The target is a single-stranded DNA-binding protein from an uncultured Caudovirales phage: MISPTFSAKENKMIIAKQSSNSQSDFKLPPAGSFMARLYRIIDIGTQTTEWMGKRKMQRKIIAMFELHGEDNEGKPLQTLEGKPLIVSKRYTLSLDEKATLRKDLEAWRGKAFTQEELDGFNLEVLLGKCCMVSITHSSYEGKEYANISSISQIPSALKKLGEPKGVNELMIFTLNPFDQSKFEKLSEGMQGVIKKSSEYRNTFEPNSGPITSSSLEAMDDDIPF

The starting design is a helical minibinder of 89 residues: QLRPATRAELQRVVALMEQLYANQKDPAVVRRVRDQLLAIKRRADDPNLERVLRIFFGGDDSGKLVFDEDKLSDDDEEHLEMFYNHYHQ

Structure prediction before any mutation:
Amino acid sequence: MISPTFSAKENKMIIAKQSSNSQSDFKLPPAGSFMARLYRIIDIGTQTTEWMGKRKMQRKIIAMFELHGEDNEGKPLQTLEGKPLIVSKRYTLSLDEKATLRKDLEAWRGKAFTQEELDGFNLEVLLGKCCMVSITHSSYEGKEYANISSISQIPSALKKLGEPKGVNELMIFTLNPFDQSKFEKLSEGMQGVIKKSSEYRNTFEPNSGPITSSSLEAMDDDIPF
Amino acid sequence: QLRPATRAELQRVVALMEQLYANQKDPAVVRRVRDQLLAIKRRADDPNLERVLRIFFGGDDSGKLVFDEDKLSDDDEEHLEMFYNHYHQ
Repeated sequence: MISPTFSAKENKMIIAKQSSNSQSDFKLPPAGSFMARLYRIIDIGTQTTEWMGKRKMQRKIIAMFELHGEDNEGKPLQTLEGKPLIVSKRYTLSLDEKATLRKDLEAWRGKAFTQEELDGFNLEVLLGKCCMVSITHSSYEGKEYANISSISQIPSALKKLGEPKGVNELMIFTLNPFDQSKFEKLSEGMQGVIKKSSEYRNTFEPNSGPITSSSLEAMDDDIPF
Repeated sequence: QLRPATRAELQRVVALMEQLYANQKDPAVVRRVRDQLLAIKRRADDPNLERVLRIFFGGDDSGKLVFDEDKLSDDDEEHLEMFYNHYHQ
């Protein structure tokens, strides 16, 4: 019953998953505030979303973070094999005033974007950088998910103690240019989401029909959602 | 302490959201939907219901509709869409 068959939900999901073949090794990231390091940015392209019968096409990215430090009980934020726990957040790729990405990045940097920055900001500069993330849990049909509710700057006192040693390899995946070798390193679920994007379909599947709800399934491998 | 919300209750929350979204300018509908959502909240605990109430009615007990689609954050919009799509019939 690990079924990632929630096709409608997968259109919008950040899924912290439990892998059934390594369940003793996985744990859901706990709720709370923890130090995190951004290690992966994935351009998932233009995705179709629905809201009360309205369809929207929006360019989306996924930001993936590794957690560092200890949970609220003093235990390492790691799997049983000692790898950092992972959380991620899906963003509309926008710095518009209401955009969650803008809000989170301004909070992370500790200052507002200037107009010059709003005209173009290269997200790659954030790879390898650390922040504080606040994590909450959500539940849908008995499955629990860990979500980033907010991102903030690391307090000065913690910065003076030094930032944690990074563990996961840094990666940015783009659709233009498309990098096949990076694409193949992404989970099958993530590949499936990218394949539903307008950019992927226009490049590799000309004359494909519009994305249907049945094509929104399956997104749950090494993405910790 | 309250019990977890059932699937049927969460489906009812979605149906109430639909009524509210379609009838935002009708004070009688807004009041009726708010009262029914609060009735569910008194019986059942669910963070999604709490977030829906915050998004549509805010954090106070005035019962006024504060929902403004043009000011809705992407994060809240994504939450509502995920919740809606999961429990919509």

The site centres on two patches of the target, one formed by Trp51 and Met52 with the basic Lys54 and Lys56, the other by Ser139, Tyr140 and Glu141. The binder's fourth helix spans both and also reaches target Thr100, with support from the first and third helices and a loop. Every structure and binding effect described here is a computed prediction rather than a measurement.

The D74L variant's engagement with the target is predicted to fall sharply. Binder Asp74, at the start of the fourth helix, hydrogen-bonds through its backbone to target Thr100, whereas the leucine variant cannot be placed reliably. Leucine could make the same backbone bond, so the loss may instead reflect removal of a carboxylate near target Lys60 and Arg90. The starting design remains the running best.

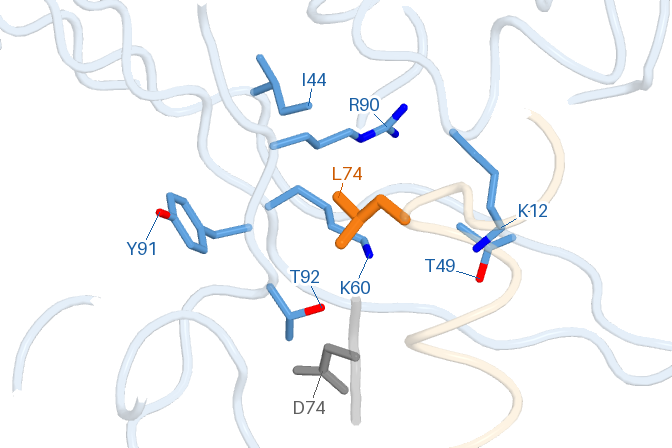
D74L laid onto the earlier pose, with the old side chain in gray, the new one in orange, and target residues including Lys60, Arg90 and Thr92 in blue. Only one of the repeated predictions is pictured each time, with dashes for its possible hydrogen bonds; some don't hold up in repeat predictions, and the text doesn't count them.

Predicted binding by the Y87I variant trails that of the running best. Binder Tyr87, at the far end of the same helix, only grazes target Tyr140 and Glu141, and isoleucine yields no dependable model of the complex. Such faint contacts do not explain the loss, and the mutation is dropped.

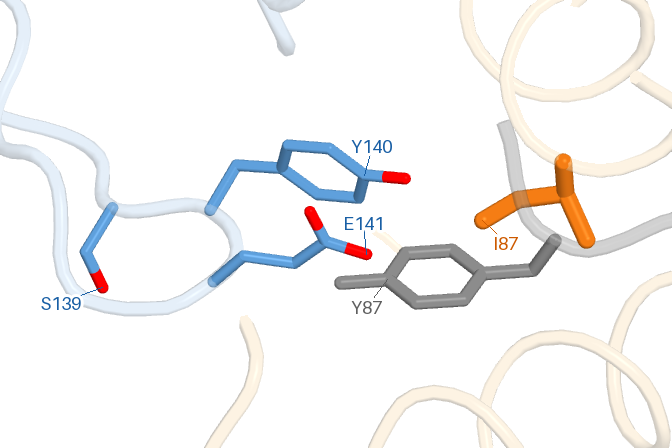
Y87I beside target Ser139, Tyr140 and Glu141.

Under the variant combining M82Q and H86F, interaction with the target is expected to be essentially unaffected. The binder shifts, and its residue 82 leaves target Tyr140 for Lys12. Binder Phe86 still lies against target Tyr140 and Glu141, but lacks the histidine's hydrogen bond to Glu141 and its contact with Lys9. The rearrangement may offset these losses, and neither mutation is retained.

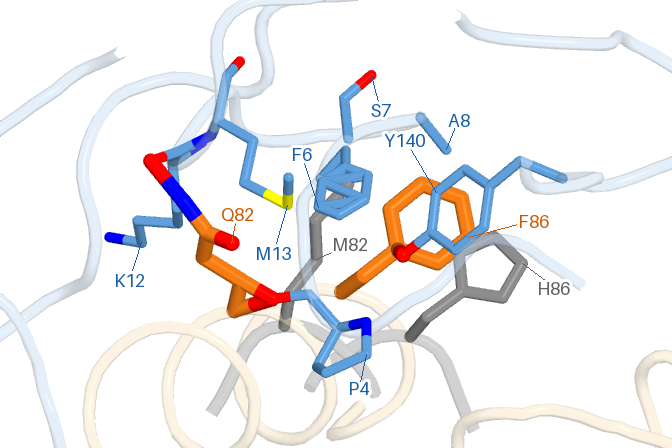
M82Q and H86F, with target residues including Lys12, Met13 and Tyr140.

What F67L produces is weaker predicted binding. Binder Phe67 lies in a loop at the fringe of target Trp51, and with leucine the binder's placement becomes uncertain. The direct contact is too slight to account for this, although the ring may help to shape the loop. Phenylalanine stays.

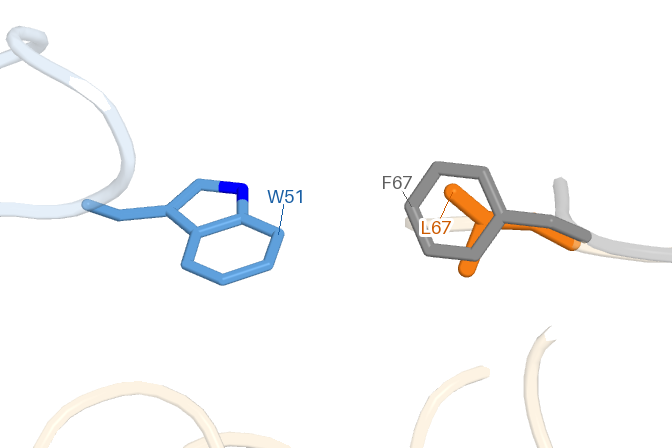
F67L laid onto the earlier pose, next to target Trp51.

Variant H86Y shows no appreciable change in computed affinity. Binder His86 meets target Lys9, Tyr140 and Glu141, whereas tyrosine, in a shifted pose, keeps only Tyr140. Binder Met17 gains contact with target Trp51 as binder Met82 loses target Tyr140, which suggests a roughly even exchange. The running best is unchanged.

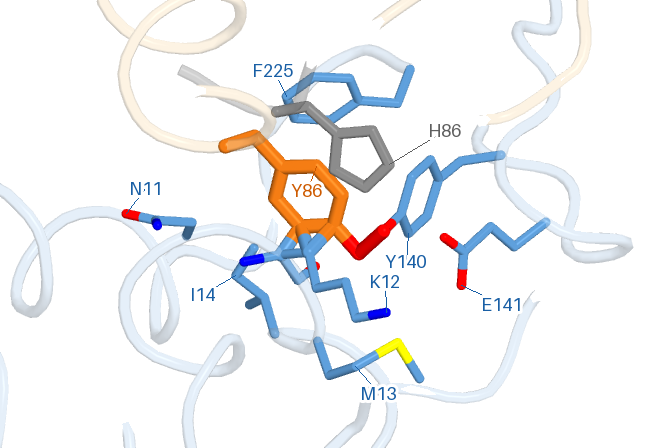
H86Y, with target residues including Lys12, Tyr140 and Glu141.

With Y84F and Y87L together, predicted engagement remains about steady. Binder Phe84 touches target Trp51 as well as the Met52 that tyrosine reached, while binder Leu87 finds no lasting partner. Among other changes, the backbone of binder Asp70 gains a hydrogen bond to target Lys98, and binder Tyr21 loses its bond to target Lys54. One mutation could be masking the other, and neither is carried forward.

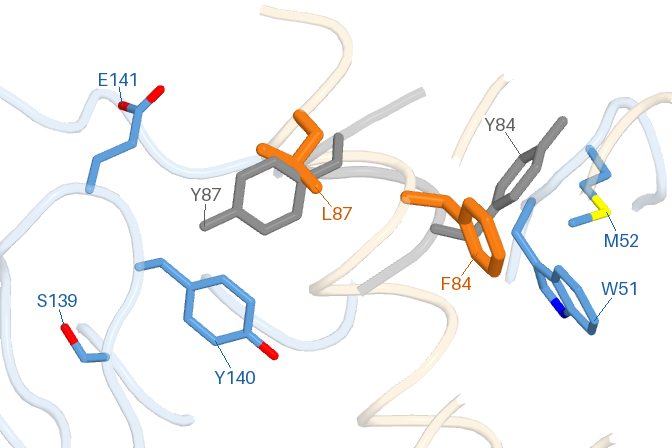
Y84F and Y87L, with target Trp51, Met52, Ser139, Tyr140 and Glu141.

Modelled binding by the N85Y variant surpasses that of the running best. Binder Asn85, in the fourth helix, scarcely reaches target Glu50, but tyrosine rests against target Leu216 and hydrogen-bonds to Asp220. A ring tipped with a hydroxyl plausibly suits this pairing of nonpolar and acidic partners. Elsewhere, binder Leu72 and His79 gain contacts with target Trp51 and Tyr140 respectively, and binder Glu81 forms a salt bridge with target Arg90. N85Y is carried forward.

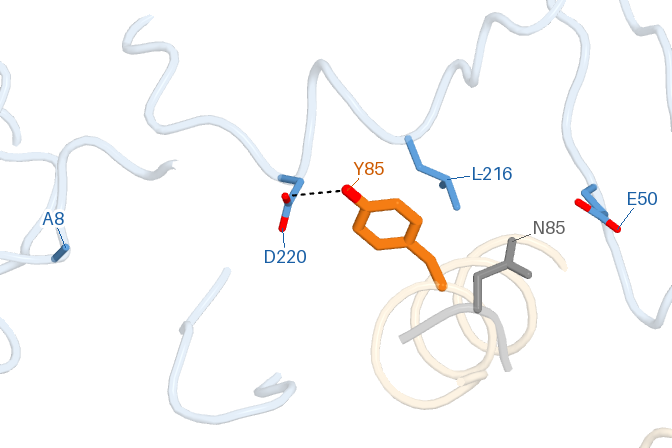
N85Y, with target Ala8, Glu50, Leu216 and Asp220.

Under the Y21E variant, interaction with the target is predicted to be favoured. Binder Tyr21, in the first helix, lies against target Trp51, Met52 and Lys54 and hydrogen-bonds to the lysine. Glutamate gives up Trp51 but forms a salt bridge with Lys54. Binder Glu69 and Asp74 also pair with target Lys54 and Lys60 respectively, so matching the charge of this basic surface seems to outweigh the lost aromatic contact. Y21E joins the running best.

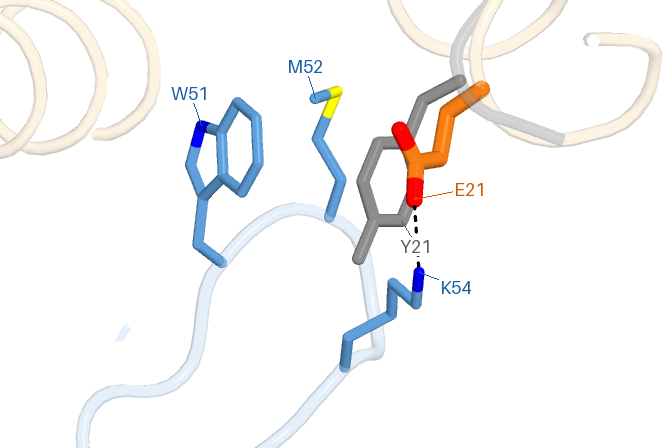
Y21E, with the earlier binder laid onto the new pose beside target Trp51, Met52 and Lys54.

What E78R and M82L jointly produce is tighter predicted binding. In the fourth helix, binder Glu78 touches target Ile15 and forms a salt bridge with Lys17, whereas arginine hydrogen-bonds to target Asn147. Binder Leu82 keeps the methionine's contacts with target Tyr140 and Tyr145 and releases Ile15. As the pose shifts, binder Leu20 meets target Met52, and binder Glu21 leaves target Lys54 to bond to the backbone of Gly53, near the like-charged Glu50. The gain may come from this reseating and cannot be assigned to either mutation alone. Both are kept.

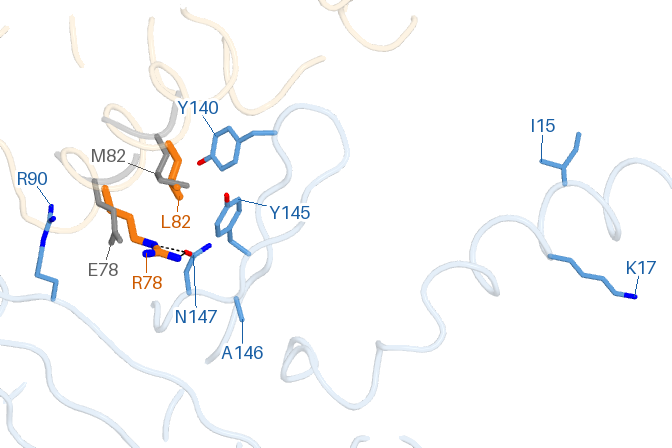
E78R and M82L, with target residues including Ile15, Lys17, Tyr140, Tyr145 and Asn147.

Variant L82I shows a loss in computed affinity. Isoleucine still meets target Tyr140 and Tyr145 and adds Phe225, but binder Asn48 trades its hydrogen bond to the backbone of target Ser139 for one to Tyr140, and binder Leu65 loses target Met52. Branching at the beta carbon may suit this helical position less well, and leucine is retained.

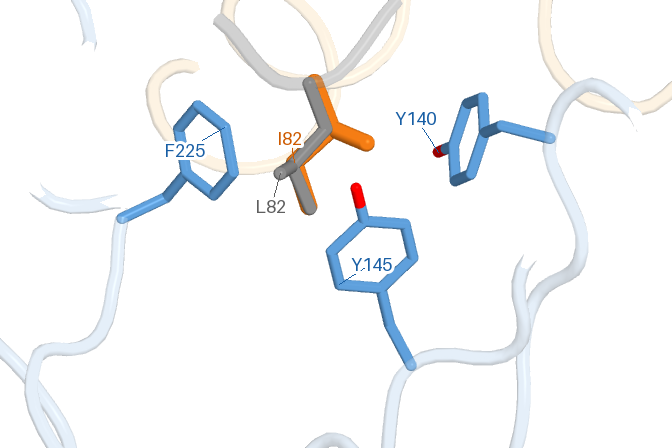
L82I among target Tyr140, Tyr145 and Phe225.

With E21N and L72R, engagement is predicted to fade. Binder Asn21 removes the like-charge approach to target Glu50 and hydrogen-bonds to the backbone of Met52. In the binder's loop, however, Leu72 rests on target Trp51, whereas arginine brings a positive charge close to target Lys56. Binder Glu77 also loses its bonds to target Trp51 and Arg90. The arginine is a plausible cause, though it is not tested alone, and both mutations are discarded.

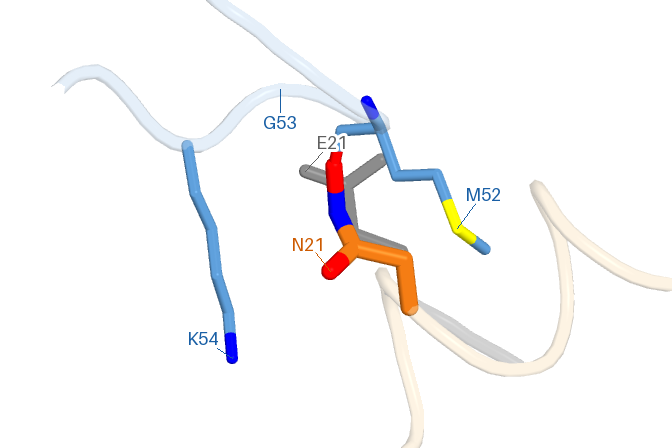
E21N, with the earlier binder laid onto the new pose beside target Met52, Gly53 and Lys54.

Predicted binding by the variant carrying Y84W and H86D falls far behind that of the running best. Beforehand, binder Tyr84 leans on target Trp51, and binder His86 sits among target Tyr140, Glu141, Lys143 and Tyr145, hydrogen-bonding to the last. Afterwards, no trustworthy arrangement emerges. Tryptophan may be too bulky, or aspartate may be repelled by target Glu141, but the effects cannot be separated. Neither is kept.

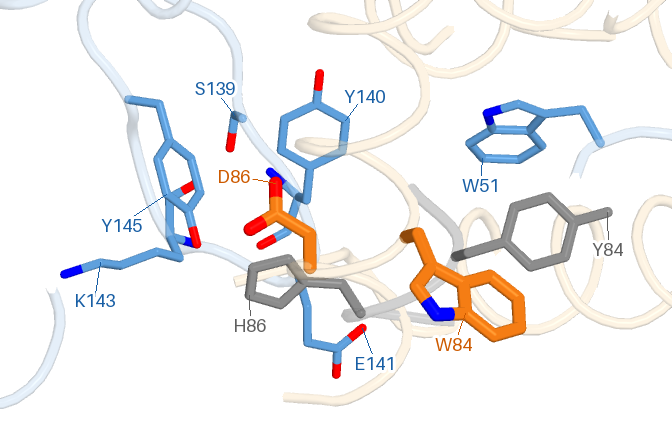
Y84W and H86D laid onto the earlier pose, with target residues including Trp51, Tyr140, Glu141 and Tyr145.

Under the Y87F variant, interaction is expected to be strongly disfavoured. In the running best, binder Tyr87 now lies against target Tyr140 and Glu141 and hydrogen-bonds to the Glu141 backbone. Phenylalanine preserves the ring contacts but loses the bond, and binder Phe56 and Leu65 also part from target Met52. The hydroxyl therefore appears to anchor the present pose. Its bond is absent in the starting design, which may be why leucine is tolerated there alongside Y84F. Tyrosine stays.

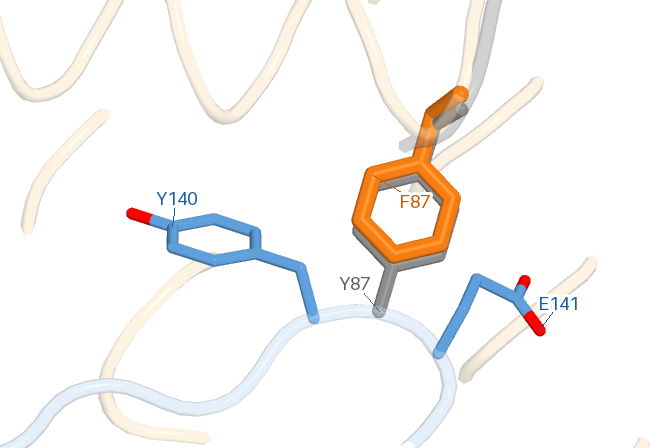
Y87F, with the earlier binder laid onto the new pose beside target Tyr140 and Glu141.

What L82V produces is much weaker modelled binding. Valine touches target Tyr140 and Phe225 but no longer Tyr145, and the binder moves, separating its Leu20 from target Met52 and its Glu21 from target Gly53. Valine is beta-branched like isoleucine but shorter, so its larger penalty suggests that both shape and reach matter here. The running best keeps leucine.

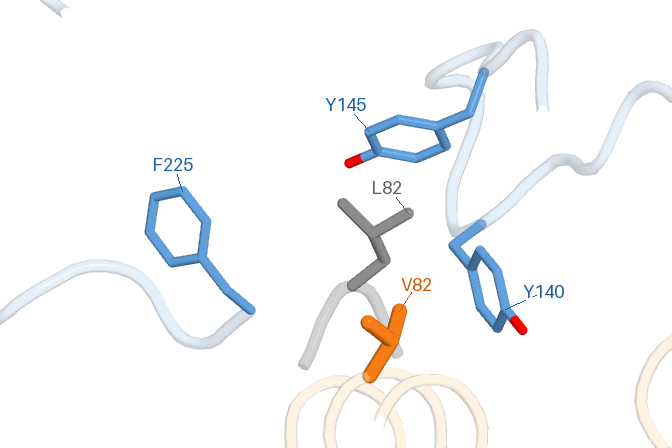
L82V, with target Tyr140, Tyr145 and Phe225.

The variant pairing N48Y with E69Q shows a large loss in computed affinity. In the third helix, binder Tyr48 spreads over target Ser138, Ser139 and Tyr140 but forfeits the asparagine's hydrogen bond to the Ser139 backbone. In the loop, binder Gln69 gains backbone-mediated hydrogen bonds with target Trp51 and Lys56, yet removes a negative charge beside Lys54 and Lys56. Binder Leu65 and Leu72 also lose target Met52 and Trp51 respectively. Either mutation could be responsible, and both are set aside.

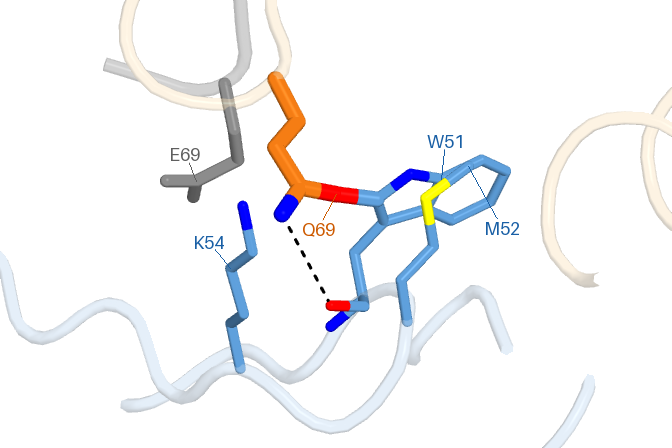
E69Q, with the earlier binder laid onto the new pose beside target Trp51, Met52 and Lys54.

With E77Q and R78Q, predicted engagement declines steeply. Binder Glu77 hydrogen-bonds to target Trp51 and forms salt bridges with Lys60 and Arg90, whereas glutamine offers only hydrogen bonds to target Gln58 and Lys60. Binder residue 78 exchanges its bond to target Asn147 for contact with Phe225, and the pose shifts. Loss of the salt bridges is a reasonable explanation, although the change at position 78 may contribute. Neither mutation is adopted.

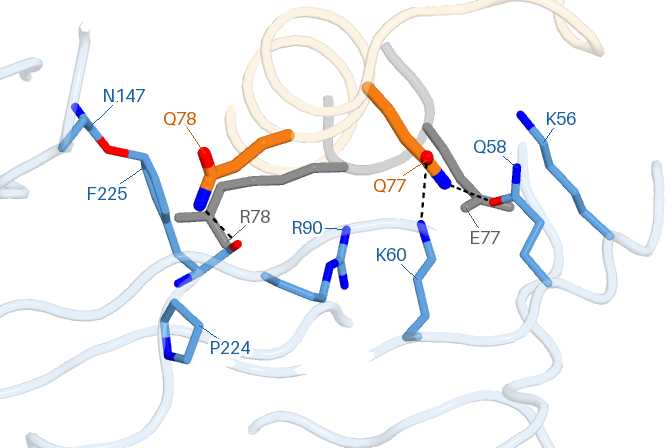
E77Q and R78Q, with target residues including Gln58, Lys60, Arg90, Asn147 and Phe225.

The best design overall carries Y21E, E78R, M82L and N85Y, and is predicted to bind far better than the starting design through a confidently modelled interface. The contacts that binder Tyr85 makes on its introduction are not evident in this final model, so its continuing role is uncertain.

The final sequence is: QLRPATRAELQRVVALMEQLEANQKDPAVVRRVRDQLLAIKRRADDPNLERVLRIFFGGDDSGKLVFDEDKLSDDDERHLELFYYHYHQ

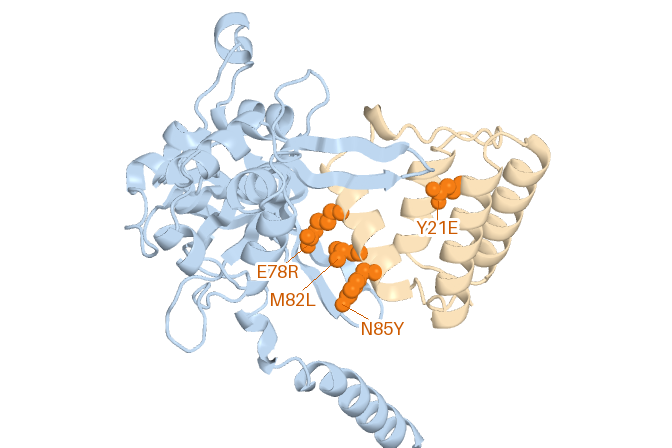
The whole final complex, with the target in pale blue, the binder in pale orange, and the side chains changed by Y21E, E78R, M82L and N85Y as orange spheres.

Taken together, the predictions favour a binder that surrounds target Trp51 and Met52 with nonpolar side chains and meets the neighbouring basic residues with acids. Binder Leu20, Phe56, Leu65, Phe67, Leu72, Leu80 and Tyr84 supply the nonpolar surface. Binder Asp70, Asp74, Asp75, Glu77 and Glu81 form salt bridges across target Lys56, Lys60, Lys89 and Arg90, and glutamate is preferred to tyrosine at binder position 21. Around target Tyr140 and Tyr145, the favoured binder has leucine at 82, histidine at 86 (other rings appear tolerable in the starting design) and tyrosine at 87. Its Asn48 and Tyr87 hydrogen-bond to the target backbone, and its Arg78 to target Asn147.

The predictions argue against beta-branched residues at binder position 82, leucine at 67 or 74, and removal of the Tyr87 hydroxyl once it is engaged. Less certainly, because the evidence comes from paired mutations, they also discourage a positive charge at 72, an acid at 86, added bulk at 48 or 84, and neutralising Glu69, Glu77 or Arg78.